# Side-chain swaps in an antibody against CopZ

The binder covered a surface of CopZ, a copper chaperone from Actinomycetota, formed by two helices, neighbouring loops and a bit of strand. Charged side chains there surrounded a few small nonpolar ones. All structures and effects on binding came from computational prediction, and none was measured.

Target sequence: MADERVFTVHGMSCTGCADRIEGVLQRLEGVTRVNADHRSGVVRVRFNEQQVSENDLVERIESAGYQVTRPTPR

Starting antibody Fv, numbered sequentially along each chain: VH: QVQLVQSGSELKKPGASVKVSCKASGYTFTKYGMNWVRQAPGQGLEWMGWIKTSTGTPTYAQGFTGRFVFSLDTSVSTAYLQISSLKAEDTAVYYCARESISLGSRGDLGLRLDVWGQGTTVTVSS VL: DIQMTQSPSTLSASVGDRVTITCRASQSIDNALAWYQQKPGKAPKLLIYKASTLQSGVPSRFSGSGSGTEFTLTISSLQPDDFATYYCQQSFSNPFTFGQGTKLEIK

A model of the two together, with the target as the first chain:
């Protein structure tokens, strides 16, 4: 079953930064859709929770050089 | 051995369509993205975009958002580039190229095109 | 889009020379840069990625350096096999643009 998470990402100061975040997340197995908005710092990720975890998403964003506010557990 | 083998050269008239194939072997096809690169005669390399092979989701460079379509057949480990409404300016060599980043790799942000097809020449003339 | 500008466009050199090719980005791309070699009628070949990491199987006379906006490819002692066209490519953001190329010719 596909799931969606919304992250607040810090340090995303330009459109190039949003494109980079989208590009690195889109390349993770299990990620099906990514939208990053550099103005709000909001990153929406649709993914298959059986293939990729929320922690994997956060680690990928942090590896690209950005800080993430993790979503509140549901 | 990792290999990408493309379909043969095409001679087309303006307005026609062409579909270039890129068959992968020697690796797990769905673990690596597939990129398409154009080279017009006497010109440099131009990145056209890529397709996520695990989902079939394409991403196009801005100049390639119209007549160009990336697709896959994962059952035969093959990526396709289709160009519709061919124009003389589409005359070029078209390459497929595998990304080195595995689609499941954590922390590997060193994107590179490490395996290339031999290229497919598409010639559009009246 | 990030523009990648290579210099020189054409370079003439002799076997044994030290050769340097420059690639300049229109904005910072950190270290998200690769170098490719292409010979006439052949597909490009990956040489270097992440600005300075040598691809497996590439001779150690090739090296890369730089970060941010300015990058160099260096061939420490030019060999006959090195006459080709060289391209840089950024992978920082879409579209992943190539430089226009540097043709290395024998003097």
């Amino acid at each position: 079953m596909a799931d969606e998470r919304v992250f607040t990402v810090h340090g995303m100061s330009c459109t190039g930064c949003a494109d980079r975040i989208e590009g690195v997340l889109q390349r993770l197995e299990g990620v099906t859709r990514v939208n990053a908005d550099h103005r709000s710092g909001v990153v929406r990720v649709r993914f298959n929770e059986q293939q990729v975890s929320e922690n994997d998403l956060v680690e990928r964003i942090e590896s690209a050089g950005y800080q993430v506010t993790r979503p509140t557990p549901r | 051995q990792v290999q990408l083998v493309q379909s043969g050269s095409e001679l087309k008239k303006p307005g026609a369509s062409v579909k270039v194939s890129c068959k992968a072997s020697g690796y797990t096809f769905t673990k690596y993205g597939m990129n398409w690169v154009r080279q017009a005669p006497g010109q440099g390399l131009e990145w056209m975009g890529w397709i996520k092979t695990s989902t079939g989701t394409p991403t196009y460079a801005q100049g390639f958002t119209g007549r160009f379509v990336f697709s896959l057949d994962t059952s035969v480990s093959t990526a396709y580039l289709q160009i519709s409404s061919l124009k003389a300016e589409d005359t070029a060599v078209y390459y497929c190229a595998r990304e080195s980043i595995s689609l499941g790799s954590r922390g590997d942000l060193g994107l590179r095109l490490d395996v290339w097809g031999q290229g497919t020449t598409v010639t559009v003339s009246s | 889009d990030i523009q990648m500008t290579q210099s020189p466009s054409t370079l003439s050199a002799s076997v044994g020379d030290r050769v340097t090719i420059t690639c300049r980005a229109s904005q910072s791309i950190d270290n998200a840069l690769a170098w490719y070699q292409q010979k006439p009628g052949k597909a490009p070949k990956l040489l270097i990625y992440k600005a300075s990491t040598l691809q497996s199987g590439v001779p150690s006379r090739f090296s890369g350096s730089g970060s941010g906006t300015e990058f160099t490819l260096t061939i420490s002692s030019l060999q006959p096999d090195d006459f080709a066209t060289y391209y840089c490519q950024q992978s920082f953001s879409n579209p992943f643009t190539f430089g226009q190329g540097t043709k290395l010719e024998i003097k």

At the outset, heavy-chain CDR-H3 lay across target Val24, Arg27 and Arg60, CDR-H2 reached the loop beyond target Gln26, and light-chain CDR-L3 sat by target Asp19 and Arg20. Each round altered the best design so far, the incumbent.

## Round 1: light-chain F92L

The sequence containing F92L was predicted to bind more loosely. Light-chain Phe92 had rested against target Arg20, and with leucine the complex could not be modelled confidently. An aromatic face suits arginine's flat, charged tip, which may explain the loss.

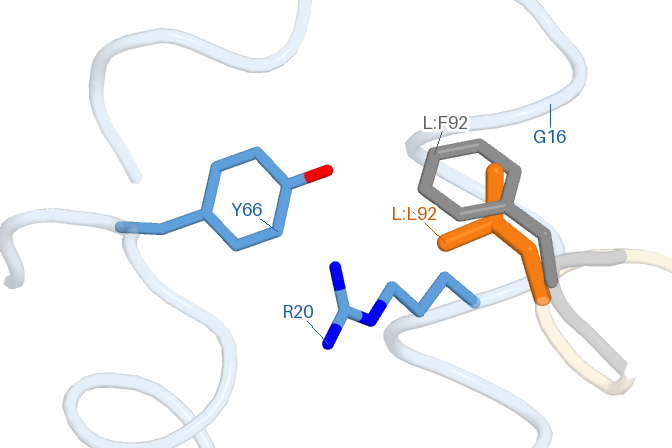
Light-chain F92L near target Gly16, Arg20 and Tyr66, with the old side chain gray, the new one orange and target residues blue. These views use one predicted model apiece and draw its polar contacts as dashes; some don't hold up in repeat predictions, and the text doesn't count them.

## Round 2: heavy-chain E99I/L103E/L109I and light-chain S93A

This variant's computed binding was weaker than the incumbent's. Heavy-chain Glu99 had formed a salt bridge with target Arg27, which heavy-chain Leu103 also touched. Heavy-chain Leu109 had nestled among target Val24, Arg60, Ser63 and Ala64, and light-chain Ser93 had met target Gly16 and Asp19. No reliable pose emerged. Losing the charge pair was a plausible cause, but the swaps could not be separated.

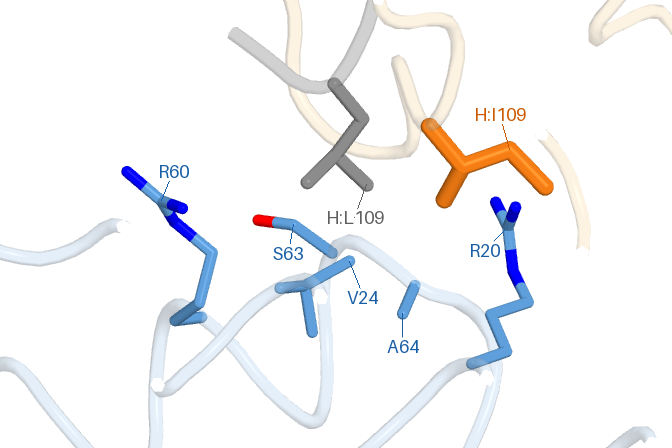
Heavy-chain L109I, overlaid on the earlier pose, near target Val24, Arg60, Ser63 and Ala64.

## Round 3: light-chain F92K

With F92K introduced, predicted affinity fell. Again the ring against target Arg20 was gone and the binder's placement was uncertain. Lysine may also have been repelled by the arginine.

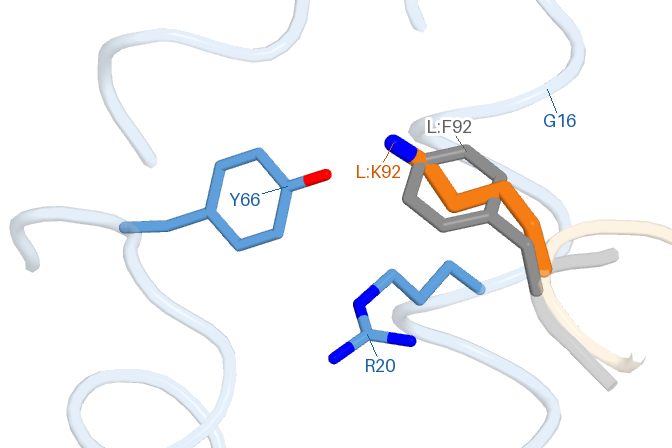
Light-chain F92K, overlaid on the earlier pose, near target Gly16, Arg20 and Tyr66.

## Round 4: heavy-chain S105D/G107A/L111F and light-chain F92W

The computed effect of these swaps was an improvement, and all were carried forward. Light-chain Trp92 kept the packing against target Arg20 and added a backbone hydrogen bond to it, consistent with a preference for rings there.

In the heavy chain, position 105 lost its backbone hydrogen bond to target Arg60, position 107 stopped grazing target Ser63, and Phe111 only brushed target Arg27, where leucine had packed. Heavy-chain Arg106 also lost its salt bridge to target Glu59. No single swap could take the credit.

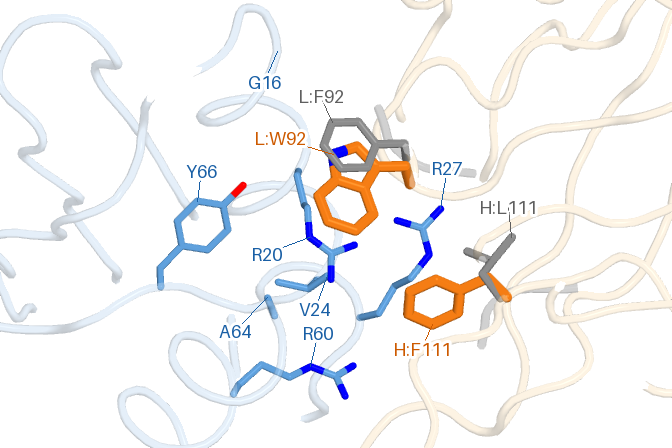
Light-chain F92W and heavy-chain L111F near target Arg20, Val24, Arg27 and Arg60.

## Round 5: light-chain P95R

Following P95R, the complex was predicted to be more stable, and the swap was kept. Neither residue held a steady target contact in this round. However, light-chain Asn94 gained backbone and side-chain hydrogen bonds to target Arg27, and heavy-chain Phe111 settled against target Val24. Removing proline's backbone constraint may have let CDR-L3 fit better.

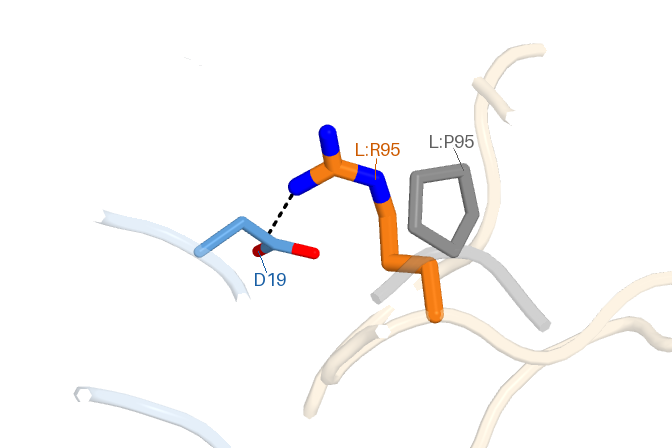
Light-chain P95R near target Asp19.

## Round 6: heavy-chain K52Y

The K52Y sequence was expected to bind more loosely. Heavy-chain Lys52 had hydrogen-bonded to the backbone of target Gln26, Leu28 and Val31, as an ammonium group can with clustered carbonyls. Tyrosine instead packed against target Glu29 and bonded to its backbone. That apparently did not compensate, especially as heavy-chain Lys31 lost its salt bridge to Glu29 and light-chain Asn94 lost a hydrogen bond to target Arg27.

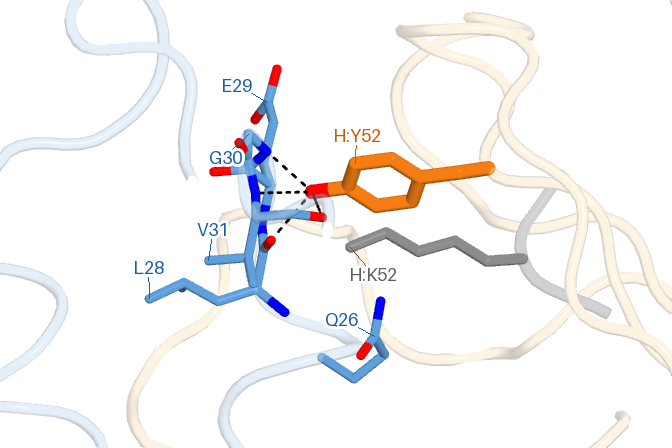
Heavy-chain K52Y beside target Gln26, Leu28, Glu29 and Val31.

## Round 7: heavy-chain L109S

The L109S variant's modelled binding was weaker than the incumbent's. Leucine had filled the patch formed by target Val24, Arg60, Ser63 and Ala64, whereas serine, probably too small and polar, made no lasting contact. Heavy-chain Arg106 also let go of target Asp56, and heavy-chain Phe111 of target Val24, although light-chain Asn94 gained a hydrogen bond to target Gln26.

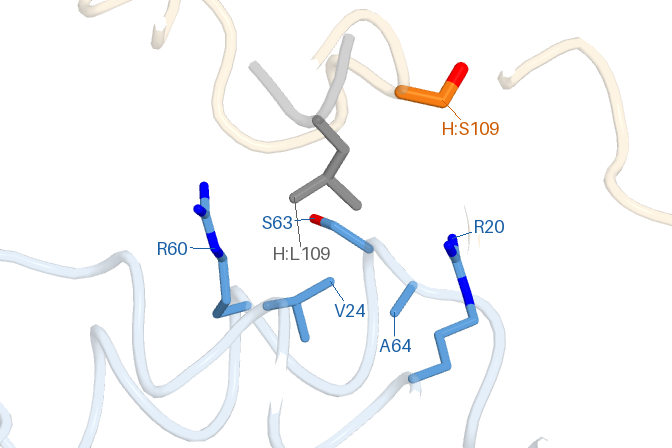
Heavy-chain L109S near target Val24, Arg60, Ser63 and Ala64.

## Round 8: heavy-chain T55S

With T55S introduced, predicted affinity held steady, and the incumbent stayed. Removing threonine's methyl group ended its packing against target Thr32, suggesting that this contact contributed little.

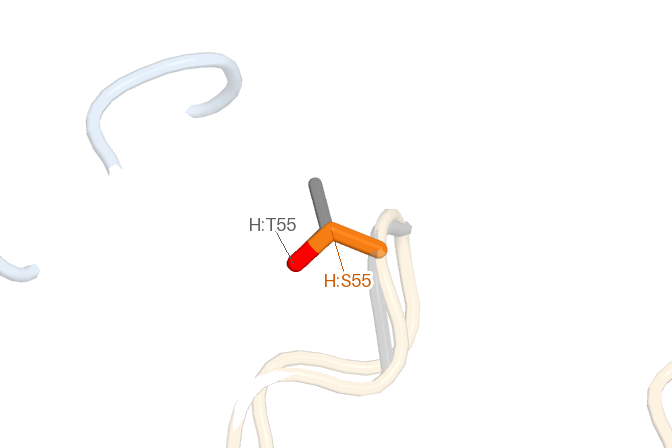
Heavy-chain T55S, with the old binder overlaid on the new pose and no target residue close enough to draw.

## Round 9: heavy-chain S100T

The predicted effect of S100T was an improvement, making this the new incumbent. Neither serine nor threonine consistently touched the target, so the contacts did not explain the gain.

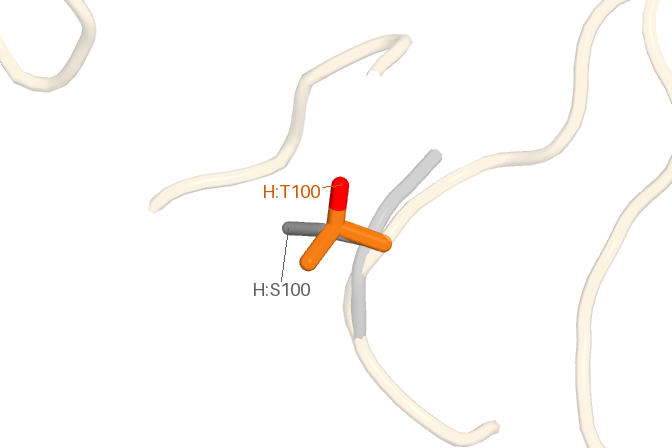
Heavy-chain S100T, with no target residue close enough to draw.

## Round 10: light-chain F96P

Following F96P, the modelled complex was less stable. Light-chain Phe96 had packed against target Arg27, which proline hardly reached. The binder shifted, gaining contacts with target Arg27 and Glu29 through other residues but losing several, including that of heavy-chain Phe111 with target Val24. The ring may have helped set the binder's orientation.

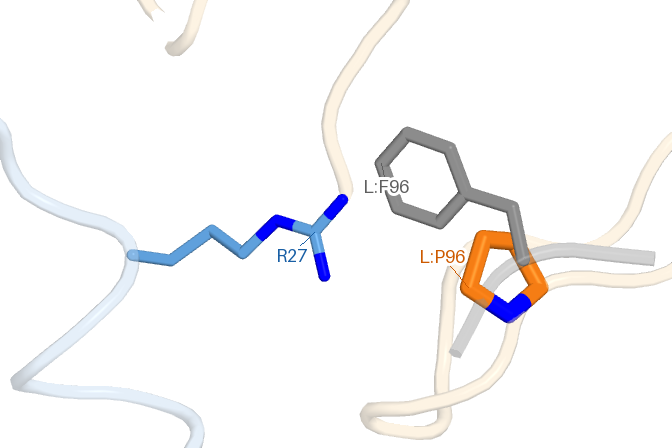
Light-chain F96P near target Arg27, with the old binder overlaid on the new pose.

## Round 11: heavy-chain K52V/S54N/L103K and light-chain A32W

This sequence was predicted to bind about as tightly as the incumbent, and it was not adopted. In the heavy chain, Val52 lost lysine's hydrogen bonds to the target backbone, Asn54 lost serine's faint contacts, and Lys103 gave up leucine's hold on target Arg27 and Glu29. Light-chain Trp32, like alanine, only grazed target Arg20.

Elsewhere, new packing against target Asp19, Glu29 and Glu59 may have offset these losses and those of hydrogen bonds to target Gly16 and Arg20. Heavy-chain Lys52 was thus replaceable in this combination.

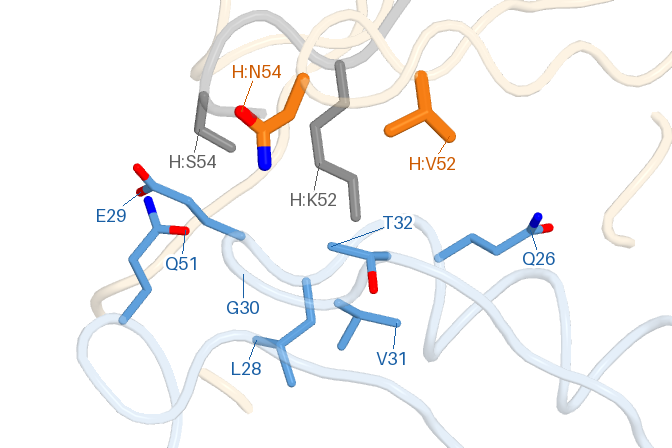
Heavy-chain K52V/S54N near target Gln26, Glu29, Val31 and Gln51.

## Round 12: heavy-chain T57N

The T57N variant's computed binding was on par with that of the incumbent, which stayed. Threonine had just brushed target Thr32, while asparagine hydrogen-bonded to its backbone. Such a bond may gain little when it merely replaces one to water.

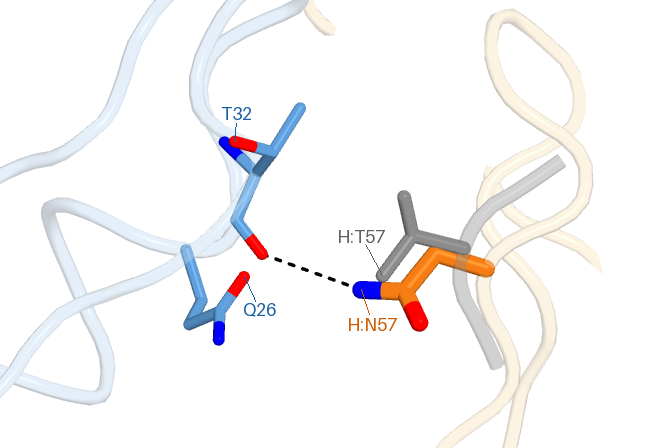
Heavy-chain T57N near target Gln26 and Thr32.

## Round 13: heavy-chain A107G

With A107G introduced, predicted affinity rose, and the restored glycine was kept. It only skimmed target Ser63, where alanine had made no stable contact. Light-chain Ser93 and Asn94 gained hydrogen bonds to target Asp19, while other bonds to target Gly16 and Arg20 disappeared. Glycine's backbone freedom may have let the binder settle differently, and round 4 had perhaps gained despite its alanine.

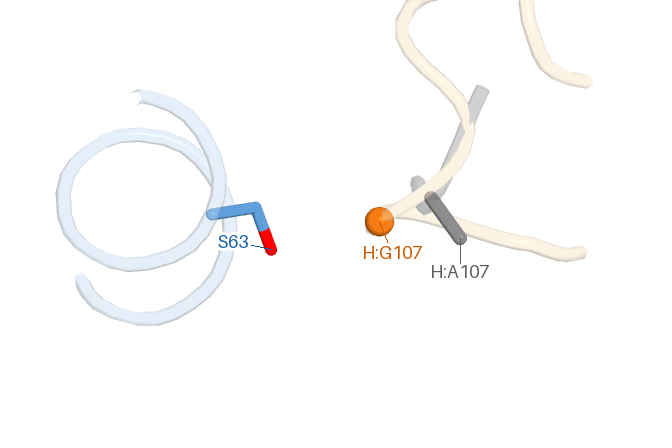
Heavy-chain A107G near target Ser63.

## Round 14: heavy-chain K52W and light-chain N94Y/R95K/F96Q

The computed effect of these swaps on binding was a large reduction. Heavy-chain Trp52 traded lysine's hydrogen bonds for packing on target Arg27, Leu28 and Glu29. Light-chain Asn94 had bonded to target Asp19 and Arg27 and lain against target Gly23, but tyrosine packed only on target Gln26. Light-chain Arg95 had by now formed a salt bridge with target Asp19, which lysine did not keep, and light-chain Gln96 scarcely reached target Arg27.

The binder shifted, and new polar contacts elsewhere apparently could not replace so many anchors. No one swap could be blamed.

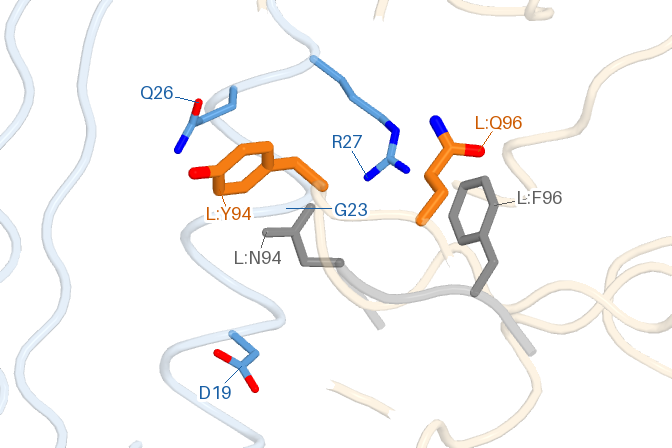
Light-chain N94Y/F96Q near target Asp19, Gly23, Gln26 and Arg27.

## Round 15: heavy-chain G107P

Following G107P, the complex was predicted to be less stable. Proline grazed target Ser63 as glycine had, but heavy-chain Arg106 lost contacts with target Gln51, Asp56 and Arg60 while gaining a salt bridge to target Glu59. Since alanine had also trailed glycine, this position probably needed backbone flexibility.

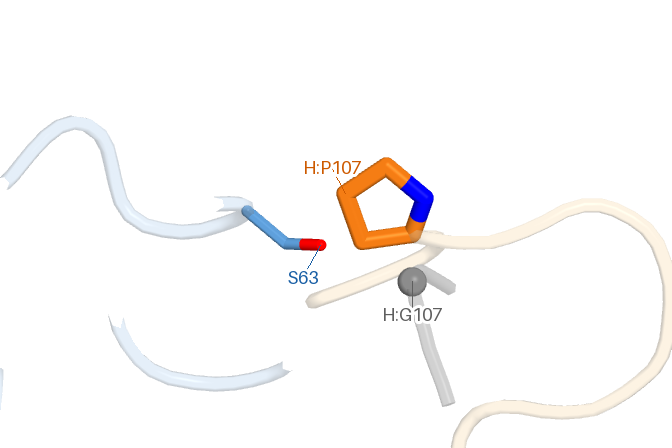
Heavy-chain G107P near target Ser63.

## The final design

The best design came from round 13 and carried heavy-chain S100T/S105D/L111F and light-chain F92W/P95R. It was predicted to bind far better than the start, with a confidently modelled interface.

Final sequence: VH: QVQLVQSGSELKKPGASVKVSCKASGYTFTKYGMNWVRQAPGQGLEWMGWIKTSTGTPTYAQGFTGRFVFSLDTSVSTAYLQISSLKAEDTAVYYCARETISLGDRGDLGFRLDVWGQGTTVTVSS VL: DIQMTQSPSTLSASVGDRVTITCRASQSIDNALAWYQQKPGKAPKLLIYKASTLQSGVPSRFSGSGSGTEFTLTISSLQPDDFATYYCQQSWSNRFTFGQGTKLEIK

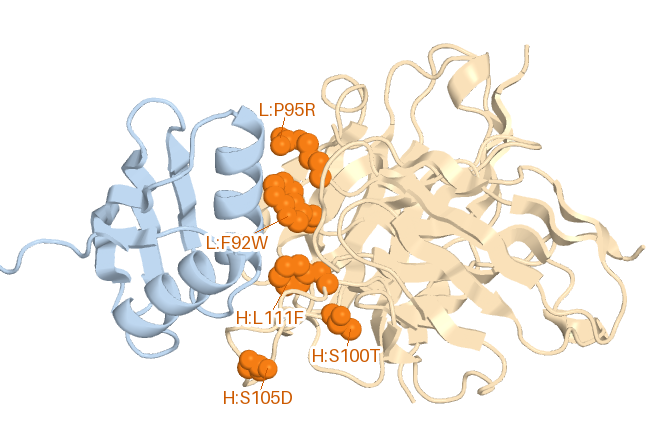
The final complex, with the target pale blue, the binder pale orange and side chains that differ from the start as orange spheres.

## What CopZ wants from a binder

The predictions favored surrounding target Arg27 with an acid, heavy-chain Glu99, and with rings, heavy-chain Trp50 and Phe111 and light-chain Phe96, though only the last was tested alone. They favored an aromatic at light-chain 92 against target Arg20, and a nonpolar leucine at heavy-chain 109 in the patch by target Val24 and Ala64.

Polar partners completed the modelled interface: light-chain Ser93, Asn94 and Arg95 for target Asp19, light-chain Asp30 for target Arg20, heavy-chain Lys31 for target Glu29, and heavy-chain Arg106 for target Asp56. Heavy-chain Lys52 suited the backbone of target Gln26, Leu28 and Val31, while contacts with target Thr32 mattered little. Away from direct contact, glycine was preferred at heavy-chain 107 and threonine at heavy-chain 100.

The predictions argued against leucine or lysine at light-chain 92, serine at heavy-chain 109, bulky aromatics at heavy-chain 52, and proline at light-chain 95 or 96 or heavy-chain 107.